# Fitting a minibinder to a fungal kinase domain

The binder covered two neighbouring features of its target, a fungal-type protein kinase domain-containing protein from Agaricomycetes. One was a helix face rich in charged and polar side chains. The other was a loop running into a strand, which offered a small hydrophobic patch and exposed backbone.

Target sequence: MPYNATIKEEAQYARSLGDGATEDKFHATYSAILTTWFPSDKGYIIDHQVMGEGGKPEYIIVRHAGGKRNPLLIVELKRPSKWNDAGKKEVLSDLTTYIEGRFDLTQYNTIYGLGGIGLNWMVCKMEKSGQHVPQTILGWRADISSDQSYTDFAEVADKIYHIQ

Starting binder, 68 residues in three helices: MTAEERKYFEKYKKEAHAYLKEQAENIGDEAARLALEAVVEYYEKNPKKDKNQKIFLKAYKSVLKALQ

Backbone model:
């Protein structure tokens, strides 16, 4: 089932603001999409702007287990004007920093990262064991609210649900 | 650089090449280069790198430089 009409309408509003839009104009869209996949009745908490080592990512998806608040997915957003090679590098570098800084908080070996620049999005993961480098598993997609992105996110979410 | 340090440097260079190849197969050459640059930027910004991380950074920078 694709994203509902309300989510798609919010995404279109954010896009309509143009390249000059600030990052905060995208917070509602990403929050609604993250809630679709990680609702509290499935055992997930969406934490917002959590200060940690290296800074404050926009969202952290948490699952309580083993007496820990285990971070599973870390989300970092940039404004649409960062849609260039420098911005893509910056978001991946930021995700690397945020994920590595939180490996001590999880009982699991894997934390995923989601990068957004405007409505463009990508997904990586990092493993606690071995070298701490991001492994991109979903390259940049043009519109997180699209029907294709719904399908792509479903596959990513399934991987996150099975982190153990 | 000591002999042991050179051993790890060469190991990390091999790993950086493997990383670049796997990422390029997955997301394309340009995105893979950007991913390698992001790794280097992360480690360069870390003011408290231990000895291993300094060698790791040297190796990854060496591979990145060869792409230019």
């Amino acid at each position: 089932m694709p994203y509902n009409a309300t989510i798609k309408e919010e995404a279109q509003y954010a896009r309509s603001l143009g390249d000059g839009a600030t990052e905060d104009k995208f917070h509602a869209t990403y929050s609604a999409i993250l809630t679709t996949w990680f609702p509290s009745d499935k055992g997930y908490i969406i934490d917002h702007q959590v200060m940690g080592e290296g800074g404050k990512p926009e969202y952290i998806i948490v699952r309580h287990a083993g007496g820990k608040r285990n971070p599973l997915l870390i989300v970092e957003l940039k404004r649409p004007s960062k849609w260039n090679d420098a911005g893509k590098k910056e978001v991946l570098s930021d995700l690397t920093t945020y994920i590595e800084g939180r490996f001590d908080l999880t009982q699991y070996n894997t934390i995923y990262g989601l990068g957004g620049i405007g409505l463009n999005w990508m997904v990586c993961k990092m493993e606690k064991s071995g070298q701490h480098v991001p492994q991109t598993i979903l390259g940049w997609r043009a519109d997180i609210s699209s029907d294709q992105s719904y399908t792509d996110f479903a596959e990513v979410a399934d991987k996150i649900y099975h982190i153990q | 650089m000591t002999a042991e340090e050179r051993k790890y440097f060469e190991k990390y260079k091999k790993e950086a090449h493997a990383y670049l190849k796997e990422q390029a197969e997955n997301i394309g050459d340009e995105a893979a280069r950007l991913a390698l640059e992001a790794v280097v930027e992360y480690y360069e910004k870390n003011p408290k790198k231990d000895k291993n991380q300094k060698i790791f950074l040297k190796a990854y920078k060496s591979v990145l430089k060869a792409l230019q």

The target helix presented residues from Asp85 to Glu100, and the loop and strand those from Gln131 to Ile137. Each design was compared with the parent sequence, the best obtained up to that point. All structures and binding effects were computed rather than measured, and may be mistaken.

## Design 1

Changing binder tyrosine 19 to phenylalanine made predicted affinity much lower. In the first helix, Tyr19 had rested against target Val133 and Gln135 and hydrogen-bonded to the backbone of Pro134. The variant could not be placed reliably. Because phenylalanine lacks only the hydroxyl, that hydrogen bond was probably an important anchor.

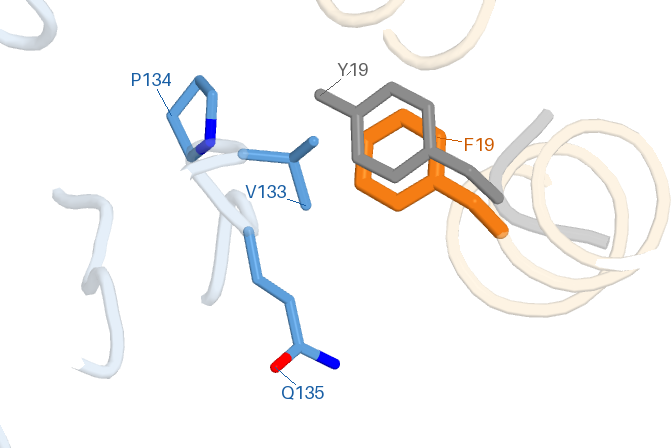
Tyrosine 19 (gray) to phenylalanine (orange), with target Val133, Pro134 and Gln135 in blue. Throughout, dashed lines are the polar contacts of just the one model drawn; the text counts only contacts that most of the models share.

## Design 2

The substitution of tyrosine 19 to valine gave a far poorer predicted binder, with no dependable binding arrangement. Valine could not supply the hydrogen bond to target Pro134 and was probably too short to replace the ring against Val133 and Gln135.

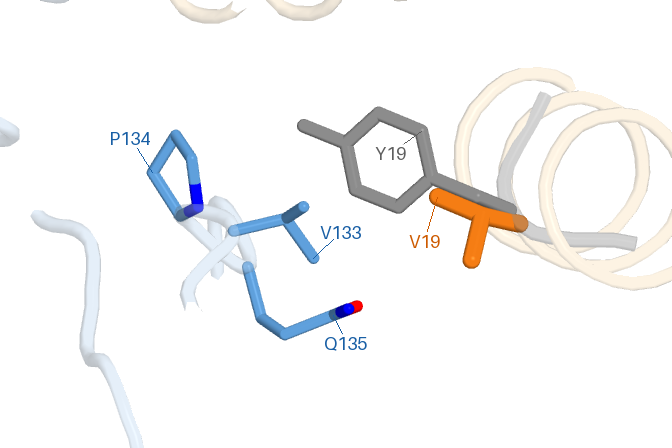
Tyrosine 19 to valine, overlaid on the parent's pose beside target Val133, Pro134 and Gln135.

## Design 3

Alanine 38 to tyrosine, combined with tyrosine 42 to serine, lowered predicted affinity sharply. In the binder's second helix, Ala38 had fitted against target Leu92 and Ser93, while Tyr42 covered Thr96, Thr97 and Glu100. No trustworthy complex emerged. Crowding at position 38 or lost packing at position 42 could each have been responsible.

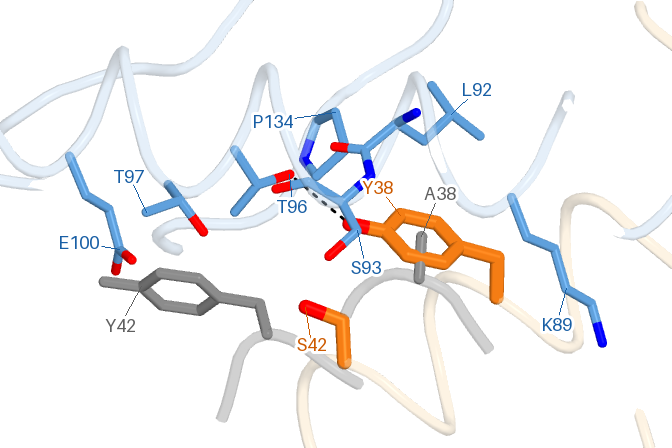
Alanine 38 to tyrosine and tyrosine 42 to serine, near target Leu92, Ser93, Thr96, Thr97 and Glu100.

## Design 4

With isoleucine 27 to valine and lysine 45 to arginine, predicted affinity was essentially unchanged. Val27 touched target Thr136, as isoleucine had. Lys45 had only grazed target Ser93 and Asp94, whereas Arg45 formed a hydrogen bond and a salt bridge with them. Binder Tyr19 lost its contact with target Gln135. The new polar bonds may have added little because water competes for such partners. Neither substitution was kept.

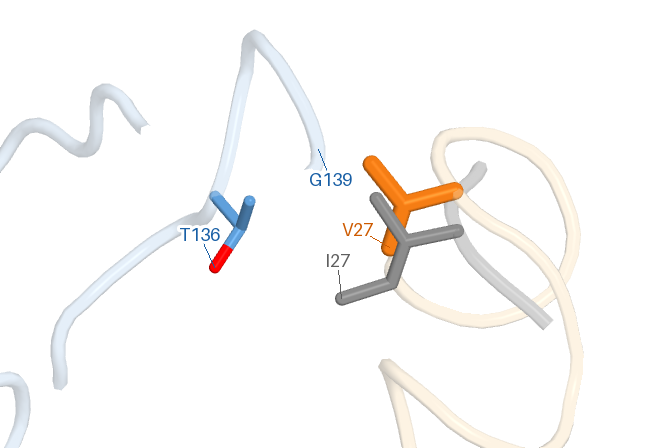
Isoleucine 27 to valine, beside target Thr136 and Gly139.

## Design 5

Glutamine 23 to glutamate, together with alanine 31 to glycine, produced a better predicted binder, and both entered the parent sequence. In the first helix, Gln23 had packed against and hydrogen-bonded to target Gln135 and Thr136. Glu23 retained only the bonds to the side chain and backbone of Thr136, and binder Tyr19 also lost its Gln135 contact. Position 31, in the second helix, had no consistent target partner before or after. These contacts did not explain the gain.

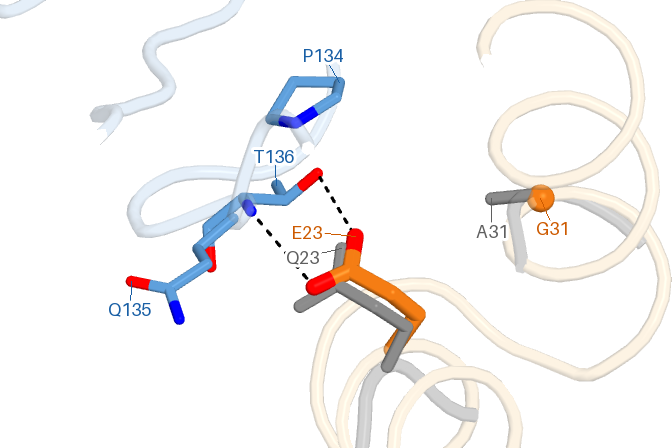
Glutamine 23 to glutamate and alanine 31 to glycine, with target Pro134, Gln135 and Thr136.

## Design 6

Alanine 35 to aspartate and leucine 64 to lysine together made predicted affinity far lower. Binder Ala35 had brushed target Leu92, and Leu64, in the third helix, had no stable target contact. The variant's placement was uncertain. Aspartate may have buried a charge beside a hydrophobic side chain, or lysine may have disturbed the binder's own fold.

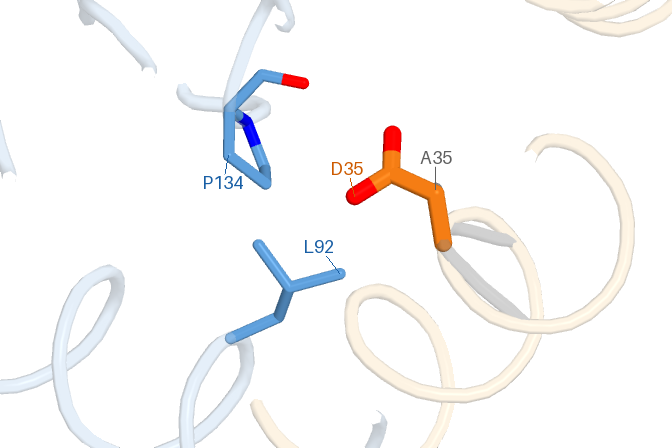
Alanine 35 to aspartate, overlaid on the parent's pose near target Leu92 and Pro134.

## Design 7

Pairing tyrosine 42 to arginine with asparagine 46 to lysine gave much higher predicted affinity. Tyr42 had lain across target Thr96, Thr97 and Glu100, hydrogen-bonding to the last. Arg42 kept the Thr96 contact, formed a salt bridge with Glu100 and bonded to the backbone of His132. In the following binder loop, Lys46 also paired with Glu100, where asparagine had lacked a steady partner.

Elsewhere, binder Glu41 gained a salt bridge with target Lys89, while Ala38 lost its packing against the target helix. Positive charge around Glu100 plausibly drove the gain, though neither substitution could be credited alone. Both were carried forward.

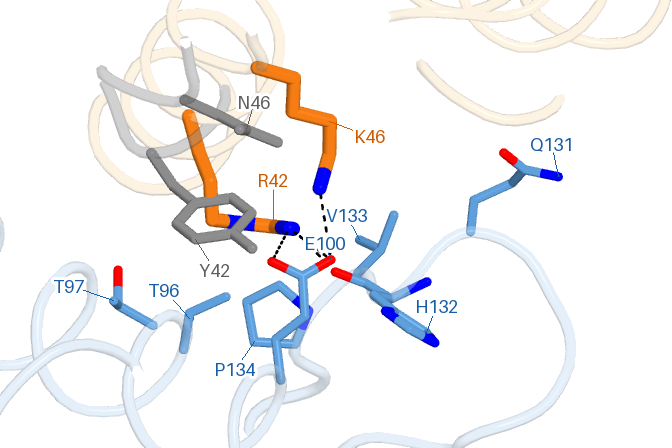
Tyrosine 42 to arginine and asparagine 46 to lysine, near target Thr96, Thr97, Glu100 and His132.

## Design 8

Changing leucine 34 to arginine and phenylalanine 56 to valine yielded a much poorer predicted binder that could not be positioned with confidence. Leu34 had leaned on target Asp85 and Lys89, and Phe56, in the third helix, on Gln131 and Val133. Arginine may have been repelled by Lys89, and valine probably fell short of the target loop, but these effects were not separated.

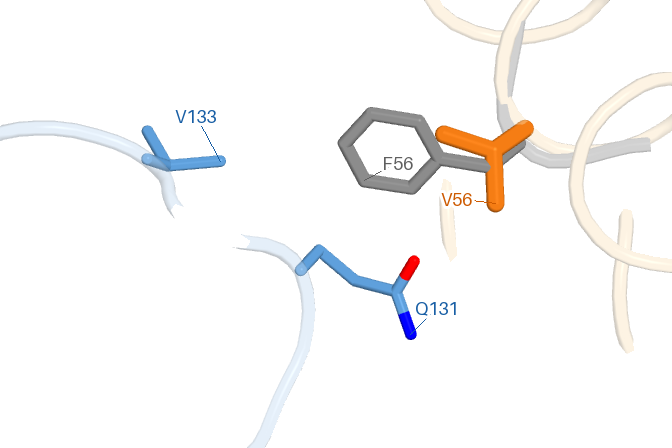
Phenylalanine 56 to valine, overlaid on the parent's pose beside target Gln131 and Val133.

## Design 9

A charge swap, glutamate 41 to arginine with arginine 42 to glutamate, greatly lowered predicted affinity. The salt bridge from position 41 to target Lys89 disappeared, and Arg41 merely skimmed Glu90 and Ser93. Glu42 touched target Ser93 and Thr96 and bonded to Thr97, but lost the links to Glu100 and His132. Since net charge was unchanged, the placement of the charges appeared to be what mattered.

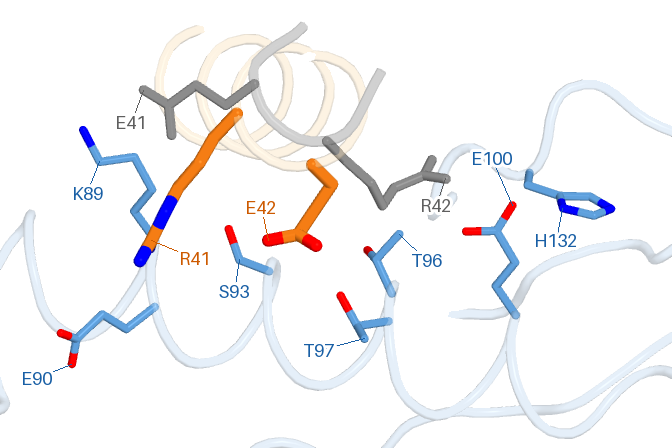
Glutamate 41 to arginine and arginine 42 to glutamate, near target Lys89, Ser93, Thr97 and Glu100.

## Design 10

After the substitution of asparagine 26 to leucine, predicted affinity was higher. In the first helix, Asn26 had touched target Thr136 and hydrogen-bonded to its backbone. Leu26 gave up that bond but lay against both Thr136 and Ile137, suggesting that nonpolar coverage of the strand was worth more here. Leucine joined the parent sequence.

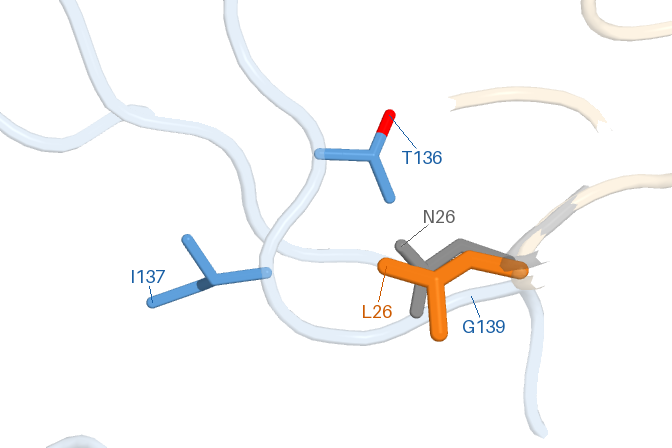
Asparagine 26 to leucine, beside target Thr136, Ile137 and Gly139.

## Design 11

Isoleucine 27 to histidine, with glutamate 30 to arginine, made a poorer predicted binder. Position 27 made only glancing contact near target Thr136 and Gly139 in either form. Glu30 had sat close to the like-charged target Asp85, and Arg30 turned that encounter into a salt bridge. The contacts therefore did not account for the loss, and showed that an attractive new charge pair need not improve a design.

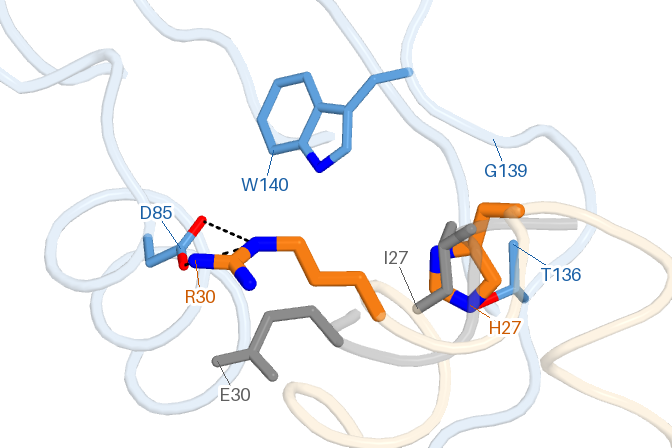
Isoleucine 27 to histidine and glutamate 30 to arginine, with target Asp85, Thr136, Gly139 and Trp140.

## Design 12

Glutamate 41 to lysine, on its own, left predicted affinity far lower. Glu41 had paired with target Lys89, whereas Lys41 found no lasting partner. Exchanging attraction for likely repulsion was the simplest explanation, and suggested that position 41 had also contributed to the loss in design 9.

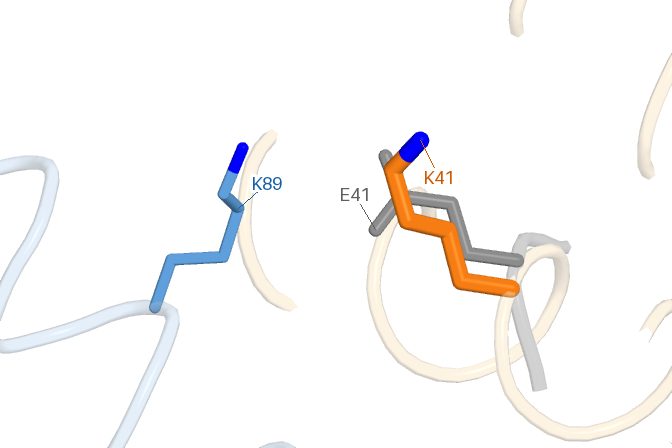
Glutamate 41 to lysine, beside target Lys89.

## Design 13

Changing arginine 42 to histidine gave a better predicted binder, which became the parent sequence. Arginine's salt bridge with target Glu100 and bond to the His132 backbone were lost. Instead, the histidine ring rested on Thr96, Thr97 and Glu100 and hydrogen-bonded to the latter two. It seemed to combine tyrosine-like packing with well-placed polar atoms, while binder Lys46 still supplied a countercharge for Glu100. Other contacts shifted too, with binder Ala38 returning to target Leu92.

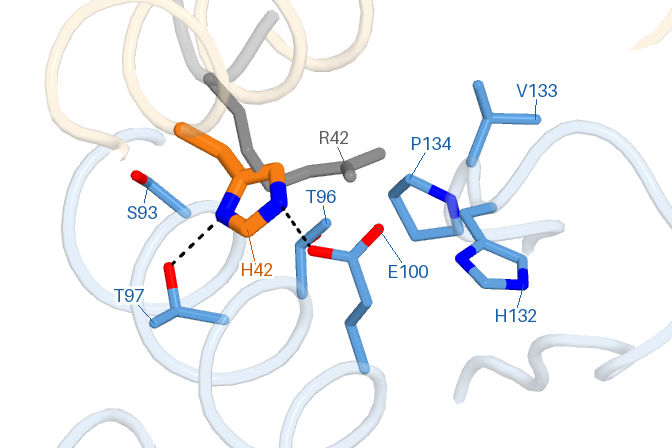
Arginine 42 to histidine, near target Thr96, Thr97, Glu100 and His132.

## Design 14

Reverting glutamate 23 to glutamine made little difference to predicted affinity, so glutamate stayed. Both residues bonded to the side chain and backbone of target Thr136. Glutamine added packing against Gln135 and Thr136, while binder Leu26 lost its Thr136 contact. The shared hydrogen bonds probably mattered more than the negative charge. This hinted that Gly31 had helped in design 5, although it was never tested alone.

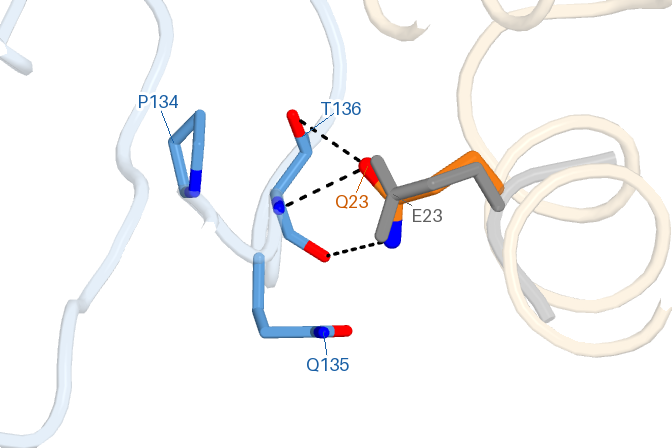
Glutamate 23 to glutamine, beside target Pro134, Gln135 and Thr136.

## Design 15

With glutamate 23 to lysine and histidine 42 to lysine, predicted affinity fell steeply, and no reliable complex was obtained. A lysine side chain cannot accept hydrogen bonds, as Glu23 could from target Thr136, and lacks the ring that His42 laid on Thr96, Thr97 and Glu100. Either loss might have sufficed.

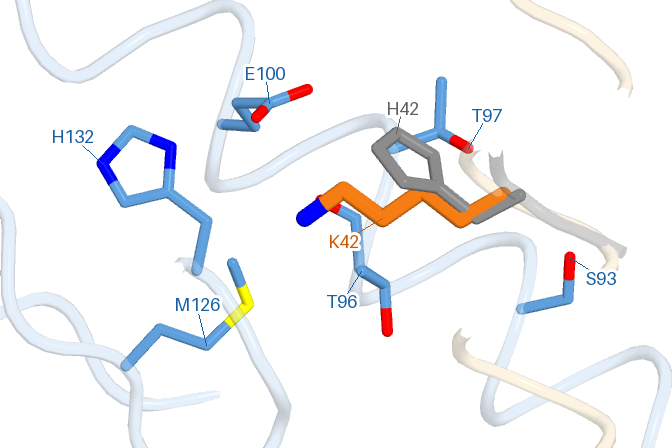
Histidine 42 to lysine, overlaid on the parent's pose near target Thr96, Thr97 and Glu100.

## Design 16

Glutamate 37 to valine gave a comparable predicted binder and was not retained. Both side chains rested against target Lys89. Glu37 had no salt bridge with it in the parent sequence, where binder Glu41 filled that role, which may explain why the charge was dispensable. Contacts gained at target Gln131 may also have balanced packing lost along the target helix.

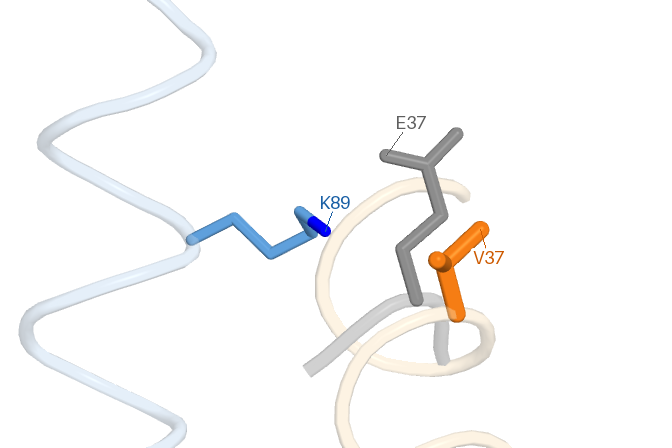
Glutamate 37 to valine, beside target Lys89.

## Design 17

Isoleucine 27 to valine, this time alone, left predicted affinity about level, and isoleucine remained. Ile27 had rested on target Thr136, while the shorter valine only grazed Thr136 and Gly139. As in design 4, the extra methyl group appeared to contribute little.

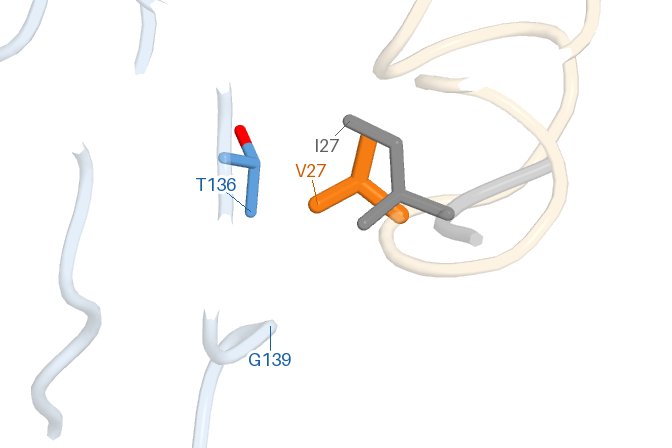
Isoleucine 27 to valine, near target Thr136 and Gly139.

## The resulting binder

Design 13 was the best overall, with far higher predicted affinity than the starting binder and a confidently modelled interface. It differed from the start at Glu23, Leu26, Gly31, His42 and Lys46.

Final sequence: MTAEERKYFEKYKKEAHAYLKEEAELIGDEGARLALEAVVEHYEKKPKKDKNQKIFLKAYKSVLKALQ

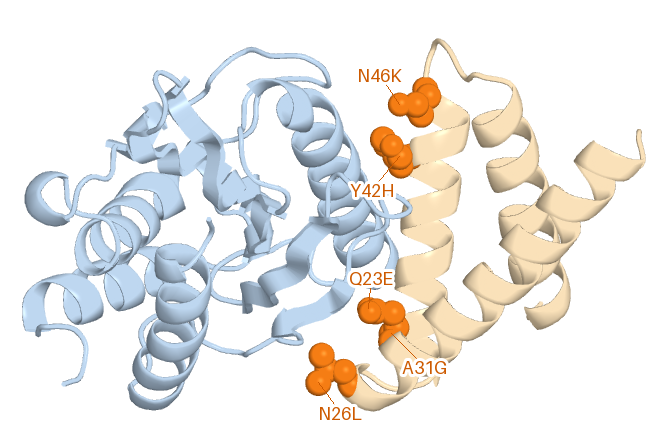
The final complex, with the target pale blue, the binder pale orange and side chains that differ from the start as orange spheres.

Along the target's loop and strand, the predictions favored tyrosine at binder position 19 to reach the Pro134 backbone, glutamate or glutamine at 23 to bond with Thr136, and leucine at 26 to cover Thr136 and Ile137. Binder Val39, Phe56 and Tyr60 added packing around the loop, though none was varied alone.

Along the target helix, they favored an acidic residue at binder position 41 facing Lys89, a hydrogen-bonding ring, preferably histidine, at 42 over Thr97 and Glu100, and probably a positive charge at 46. Positions 27 and 37 tolerated valine.

The clearest changes to avoid were removing the Tyr19 hydroxyl and making position 41 positive. Paired substitutions suggested, less certainly, keeping Ala35 and Ala38 small and keeping large hydrophobic side chains at 34, 56 and 64.